Substitutions in a minibinder against a Sphingobium protein

The target was a polymerase nucleotidyl transferase domain-containing protein from Sphingobium.

Target sequence: MVAEAEAINADATMIHTITLLAAFGSYLTDKEVLGDLDVAIQFKPRWTPENFDALKRQFAIDHPMPPSTRRDYFGRMFWPETKLRRRIKVGRGISLHDFSELEILGCPYRVVF

Starting minibinder: MTAREALIEIFLKNASKRNRKLVEIFVRQIEKADNDEFFEMLRYKLSYALFESTDGEFTALNRKLENIIEAGQSEEGGEDGIDYEEIFQ

Predicted structure:
Amino acid sequence: MVAEAEAINADATMIHTITLLAAFGSYLTDKEVLGDLDVAIQFKPRWTPENFDALKRQFAIDHPMPPSTRRDYFGRMFWPETKLRRRIKVGRGISLHDFSELEILGCPYRVVF
Amino acid sequence: MTAREALIEIFLKNASKRNRKLVEIFVRQIEKADNDEFFEMLRYKLSYALFESTDGEFTALNRKLENIIEAGQSEEGGEDGIDYEEIFQ
């Protein structure tokens, strides 16, 4: 997970930078956990007003929308974020949450990235 | 009604079942953000929503959102002088 976050941040074709990963929930107990790891994420845009059009075009070439995403206005709008979330999550047994959910829950967490 | 409140209402009204969670996350960000940086960020998201699209309904929705953003960024003489109901037409 941390290695993939580093890879995403080093990948010039991605248009967001991961700024925080935090483990929470059963991960913080002394018990061995065999289920999904609860992880909260924050990220920020990498673009500026000057380079946005170029980054947008290159991202669309390198990371094309699936057909179901393309047919949905909000699916299109959030595709860059969805792609990033999928890349962090896929094949790793994690349950990924926006960090704002931890603020609502008020639960303990441990920053790992 | 503020531009931010109007945008939240549009986002929640138009969210599909598939996208509801993503929209709710974004709405929470809308409620917390500084106005200037939020409106600028939203313009970038709108640009991406239309990227290589020919769908007339997407274009119409995008235009409604742009109009609300422009109204919210415009500092006219009164904060409550904007009729967002007309913009939604």
């Amino acid at each position: 997970m941390v290695a993939e976050a580093e890879a995403i941040n080093a990948d010039a074709t991605m248009i967001h930078t991961i700024t925080l990963l935090a483990a929470f929930g059963s991960y913080l107990t002394d018990k061995e956990v065999l289920g999904d790891l609860d992880v909260a994420i924050q990220f920020k845009p990498r673009w500026t007003p000057e380079n946005f059009d170029a980054l947008k075009r290159q991202f669309a070439i390198d990371h094309p929308m699936p057909p179901s995403t393309r047919r949905d206005y909000f699916g299109r709008m959030f595709w860059p974020e969805t792609k990033l979330r999928r890349r962090i999550k896929v094949g790793r047994g994690i349950s990924l949450h926006d960090f704002s959910e931890l603020e609502i829950l008020g639960c303990p967490y441990r920053v790992v990235f | 009604m503020t531009a931010r409140e109007a945008l939240i209402e549009i986002f929640l009204k138009n969210a599909s079942k598939r996208n509801r969670k993503l929209v709710e996350i974004f709405v929470r960000q809308i409620e917390k953000a500084d106005n200037d940086e939020f409106f600028e960020m939203l313009r970038y998201k709108l640009s991406y929503a239309l990227f290589e699209s020919t769908d007339g309904e997407f274009t119409a929705l995008n235009r409604k959102l742009e109009n609300i953003i422009e109204a919210g960024q415009s500092e006219e003489g009164g904060e409550d002088g904007i009729d967002y109901e007309e913009i939604f037409q």

All structures and binding outcomes here are computational predictions, and none was measured.

Round 1 made the substitution L61E in the binder's fourth helix, where Leu61 lay against the target's Tyr73. It was predicted to diminish binding, so the starting design remained the baseline. Glu61 made no lasting target contact, and hydrogen bonds to the target's Asp72 and Arg76 disappeared elsewhere. A carboxylate was probably a poor replacement for leucine beside an aromatic ring.

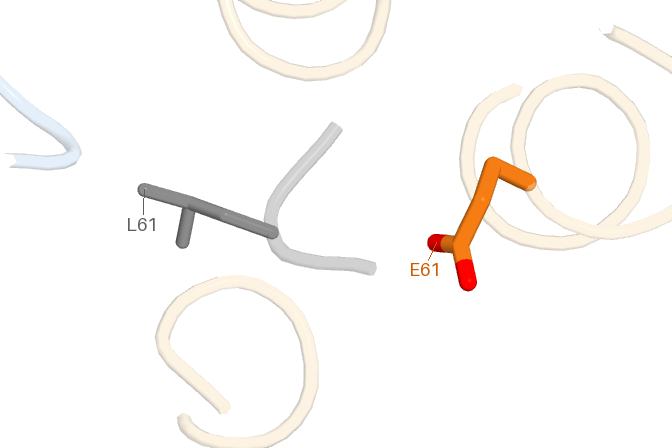
L61E, with the old binder overlaid on the new pose and no target residue near enough to draw; close-ups show old side chains in gray, new ones in orange and target residues in blue. Each close-up shows one of several predicted models, with close polar atoms joined by dashes; some don't hold up in repeat predictions, and the text doesn't count them.

Round 2 paired K45Y with F51E. Lys45, in the third helix, touched the target's Met77 and Phe78 and formed a salt bridge with Glu81. Phe51, in the following loop, rested on the target's Lys56, Arg57 and Ala60. The pair was predicted to be very harmful. No reliable complex emerged, leaving no contacts to explain the loss.

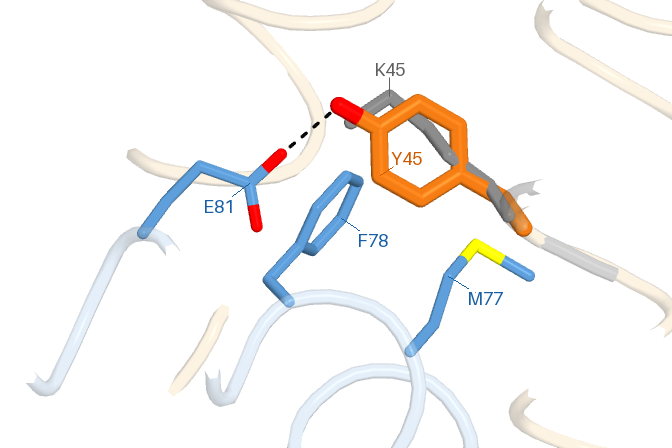
K45Y with the target's Met77, Phe78 and Glu81.

Round 3 combined N14I, M41H, S47Y and L50T. On the target, Asn14 touched Phe74, Ser47 met Phe52 and hydrogen-bonded to Lys56, and Leu50 grazed Arg76; Met41 had no consistent partner. Predicted binding fell sharply, and the binder could not be placed with confidence. Tyrosine may have been too bulky for position 47, but any of the four could have been responsible.

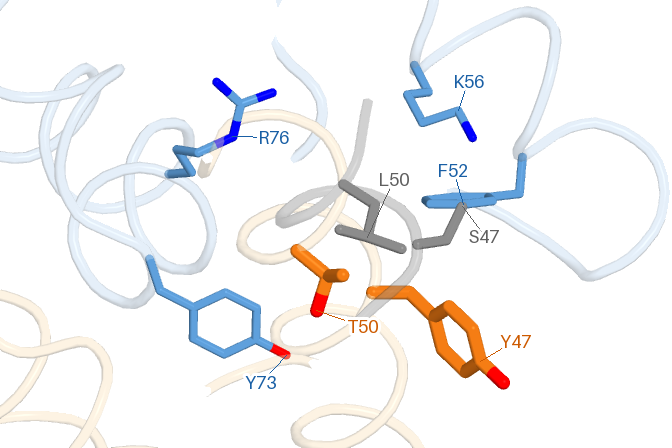
S47Y and L50T, overlaid on the earlier pose, with the target's Phe52, Lys56, Tyr73 and Arg76.

In round 4, L46Y replaced a third-helix leucine that only brushed the target's Tyr73 and Met77. This was predicted to be harmful. Tyr46 reached them no better, while the binder's Lys45 lost contact with the target's Phe78. The larger ring may have disturbed its neighbors without adding useful packing.

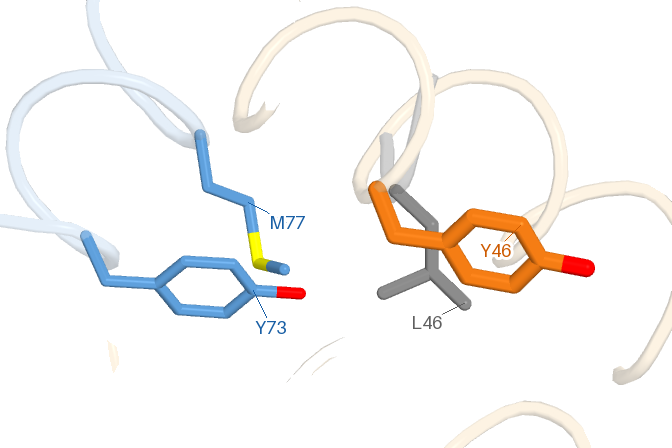
L46Y with the target's Tyr73 and Met77.

Round 5 brought N14S and Q29K. Asn14, in the first helix, sat against the target's Phe74, and Gln29, in the second, skimmed Asp98. Together they were predicted to boost binding, and both entered the baseline. Ser14 still touched the target's Phe74 and Lys29 grazed Phe43, but a salt bridge to Glu103 vanished elsewhere. These contacts did not account for the gain.

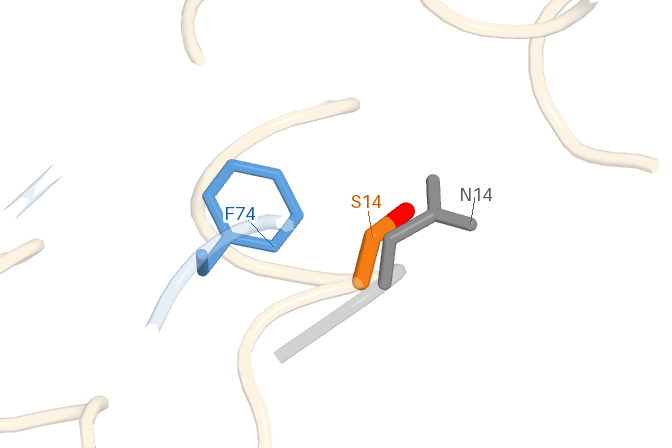
N14S with the target's Phe74.

Round 6 tested Y44F, removing the hydroxyl from a third-helix tyrosine nestled against the target's Trp47 and Phe52. The substitution was predicted to diminish binding. Phe44 kept both partners and added the target's Ile15, so the contacts offered no clear reason to prefer tyrosine.

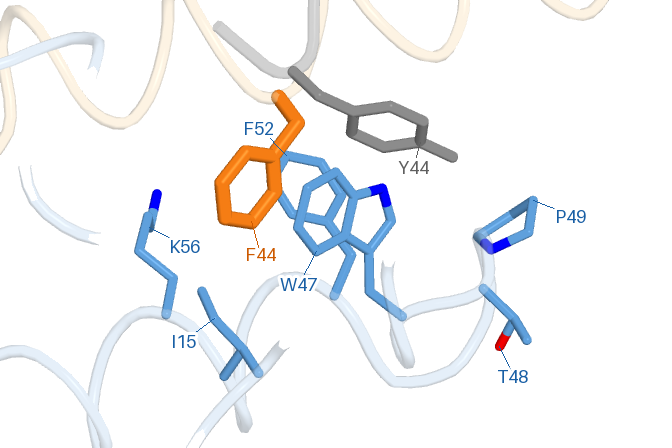
Y44F with target residues including Ile15, Trp47 and Phe52.

Round 7 introduced F11Y, Y48R and L61S. Phe11 contacted the target's Phe74 and Met77, Tyr48 its Lys56, Phe59, Met65 and Pro80, and Leu61 its Tyr73. The set was predicted to be severely harmful and gave no dependable pose. All three made a packing side chain more polar, a plausible cost on these largely hydrophobic surfaces, though their effects could not be separated.

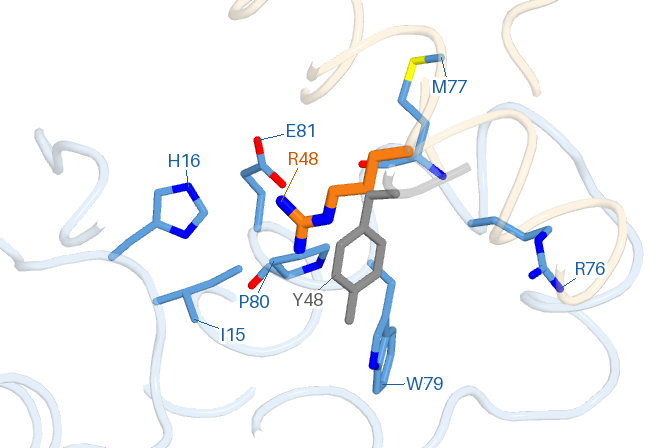
Y48R, overlaid on the earlier pose, with target residues including Met77, Trp79 and Pro80.

Round 8 joined N19S, S47D and F58I. Asn19 hydrogen-bonded to the target's Asp72 and touched Phe74, and Ser47 hydrogen-bonded to its Lys56. Phe58, in the fourth helix, spread across the target's Arg71, Asp72, Tyr73 and Arg76. The prediction was helpful to binding, and the baseline took all three. On the target, Ser19 retained only Phe74, Ile58 retained only Tyr73, and Asp47 formed a salt bridge with Lys56. That charge pair was chemically attractive, but was not shown to cause the improvement.

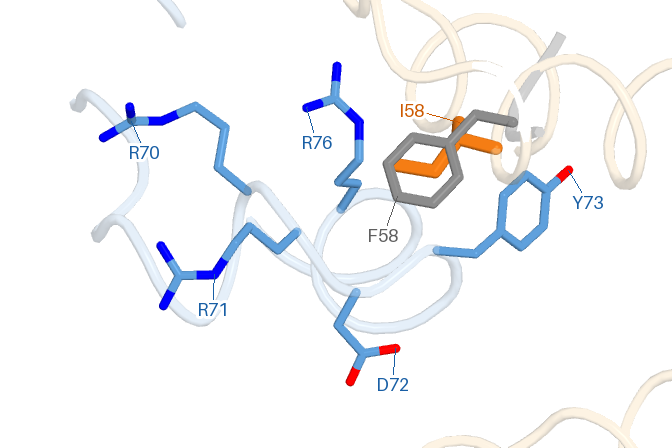
F58I with target residues including Asp72, Tyr73 and Arg76.

Round 9 exchanged two acids for amides through D47N and E52Q. Asp47 paired with the target's Lys56, while the loop residue Glu52 just reached Arg76. The exchange was predicted to be harmless but no help, and was not kept. Asn47 hydrogen-bonded to the target's Lys56, and Gln52 stayed peripheral. A small polar partner for that lysine appeared sufficient, even without a charge.

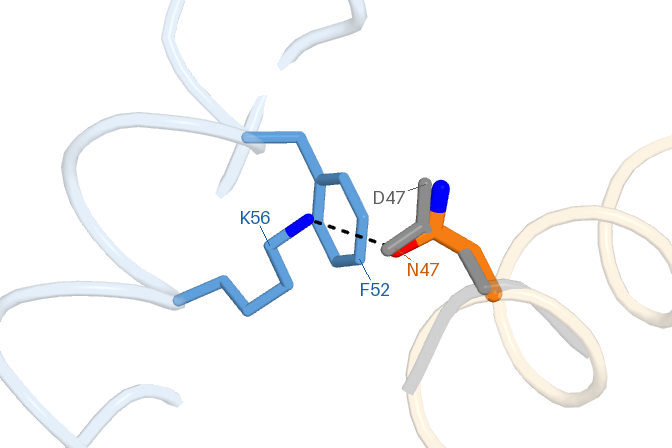
D47N with the target's Phe52 and Lys56.

Round 10 made Y48I in the third helix, where tyrosine lay among the target's Lys56, Phe59, Met65, Trp79 and Pro80. Isoleucine was predicted to boost binding and was carried forward. It kept the target's Pro80 and traded the rest for Trp47, Phe52 and Met77. A compact, branched side chain probably fitted this hydrophobic cluster better than the long aromatic one.

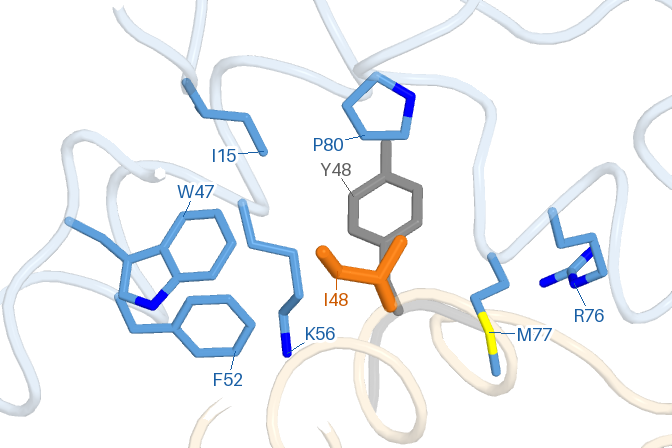
Y48I with target residues including Trp47, Phe52, Met77 and Pro80.

Round 11 combined F11M, K45Y, F51E and E52G. On the target, Phe11 touched Phe74 and Met77, Lys45 met Met77, Phe78 and Glu81, Phe51 covered Lys56, Arg57 and Ala60, and Glu52 brushed Arg76. The four were predicted to be helpful together and joined the baseline.

Tyr45 hydrogen-bonded to the target's His16 and Glu81 and packed against Trp47, Met77 and Phe78, using both its hydroxyl and its ring. Glu51 formed a salt bridge with the target's Lys56, Met11 kept Phe74, and Gly52 remained marginal. K45Y and F51E had fared badly in round 2, so their value apparently depended on the accompanying substitutions or on those adopted in between.

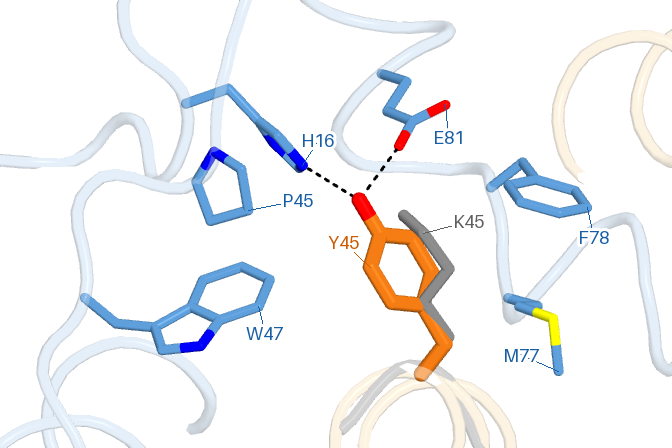
K45Y with target residues including His16, Trp47, Phe78 and Glu81.

In round 12, M41Q altered a third-helix methionine that by then leaned on the target's Pro45. Predicted binding was essentially unchanged, and methionine stayed. Gln41 only skimmed the target's Pro45 and Trp47, suggesting that this contact contributed little.

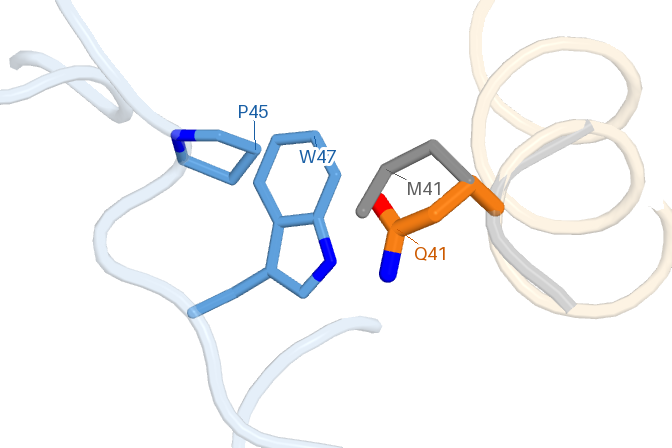
M41Q with the target's Pro45 and Trp47.

Round 13 applied L22R, Y44F, Y45K and E51A. On the target, Leu22 touched Phe78, Tyr44 met Trp47 and Phe52, Tyr45 bonded to His16 and Glu81, and Glu51 paired with Lys56. This combination was predicted to diminish binding greatly. Arg22 brought a positive charge close to the target's Arg85. Lys45 bridged to the target's Glu81 but lost His16 and Trp47, Ala51 lost the salt bridge, and Phe44 added Pro49. Repulsion and lost polar contacts may both have contributed, alongside Y44F, already unfavorable alone.

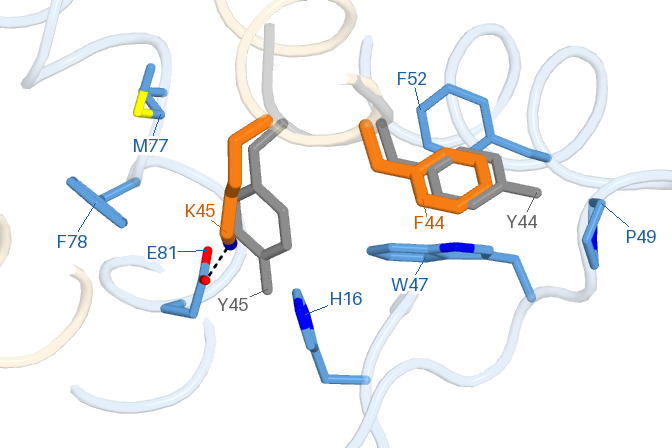
Y45K and Y44F with target residues including His16, Trp47, Phe52 and Glu81.

Round 14 tried A15G in the loop after the first helix, where alanine touched the target's Phe74. Removing this one methyl group was predicted to be very harmful, with no trustworthy complex. Glycine may have both removed packing and loosened the loop facing that ring.

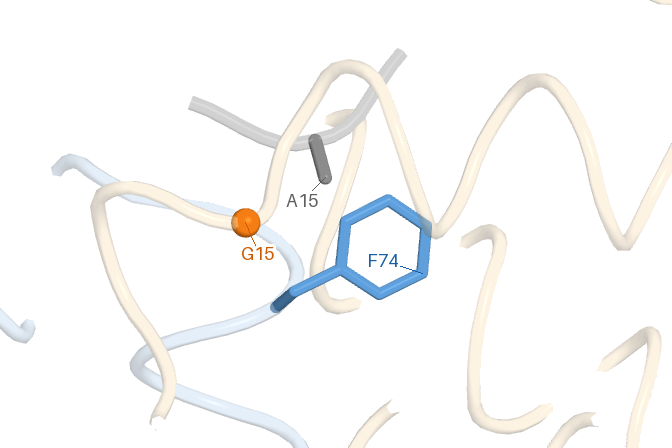
A15G, overlaid on the earlier pose, with the target's Phe74.

Round 15 coupled F26L with L65E. Phe26, in the second helix, packed against the target's Phe78, and Leu65, in the fourth, against Tyr73. A steep drop in binding was predicted, and the pose was uncertain. Either shrinking Phe26 or putting an acid beside the target's Tyr73, as in round 1, could have weakened hydrophobic packing.

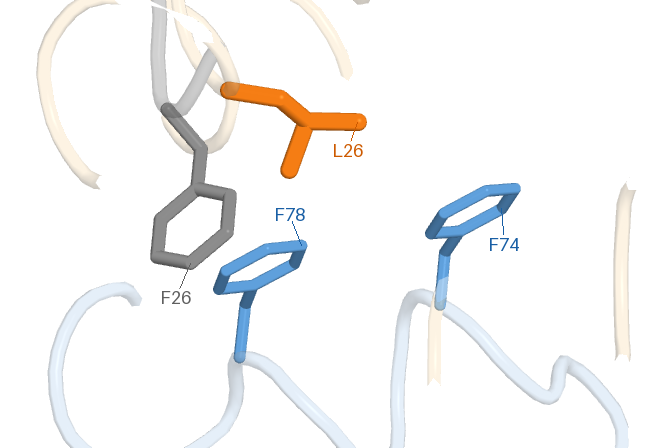
F26L with the target's Phe74 and Phe78.

Round 16 made I25Q and D47L. Ile25 lay against the target's Asp98, while Asp47 touched its Phe52 and paired with Lys56, close to the like-charged Asp53. The two were predicted to diminish binding severely, and no convincing pose was found. Leucine could not offer that lysine the polar partner that serine, aspartate and asparagine had, although I25Q might also have mattered.

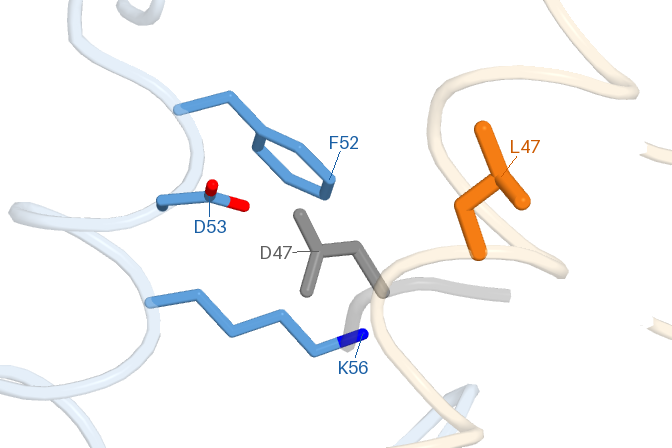
D47L with the target's Phe52, Asp53 and Lys56.

The best design was the round 11 baseline, predicted to bind far better than the start, with a confidently modelled interface. It carried F11M, N14S, N19S, Q29K, K45Y, S47D, Y48I, F51E, E52G and F58I.

Final minibinder: MTAREALIEIMLKSASKRSRKLVEIFVRKIEKADNDEFFEMLRYYLDIALEGSTDGEITALNRKLENIIEAGQSEEGGEDGIDYEEIFQ

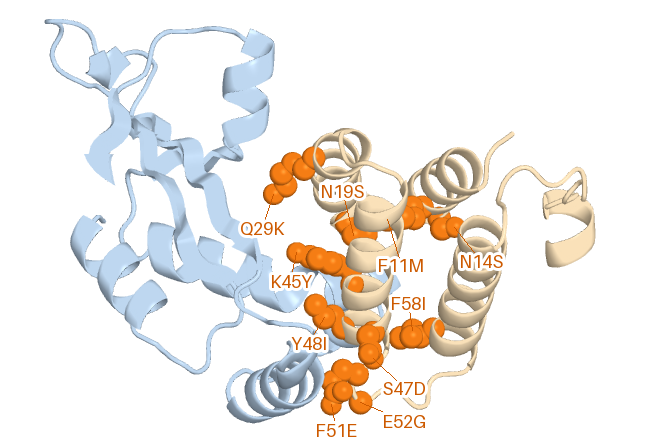
The whole final complex, with the target in pale blue, the binder in pale orange and side chains that differ from the start as orange spheres.

The predictions favor a binder that covers this target's aromatic residues with well-fitted, mostly nonpolar side chains. Binder Ile58, Leu61 and Leu65 met the target's Tyr73, Met11, Ala15 and Val23 met its Phe74, and Leu22 and Phe26 met its Phe78. In the binder's third helix, Tyr44 and a compact Ile48 suited the patch around the target's Trp47 and Phe52. Single substitutions gave the clearest support for Ala15, Tyr44, Ile48 and Leu61.

Around this core, the models favor a small polar residue at binder position 47, facing the target's Lys56. In the later background they also favor Glu51 beside that lysine and Tyr45 reaching the target's His16 and Glu81, though neither was tested alone. They argue against glycine at binder position 15, phenylalanine at 44, tyrosine at 46 and glutamate at 61. On evidence from combined substitutions only, they also discourage arginine at 22 or 48, glutamate at 65, and leucine or tyrosine at 47.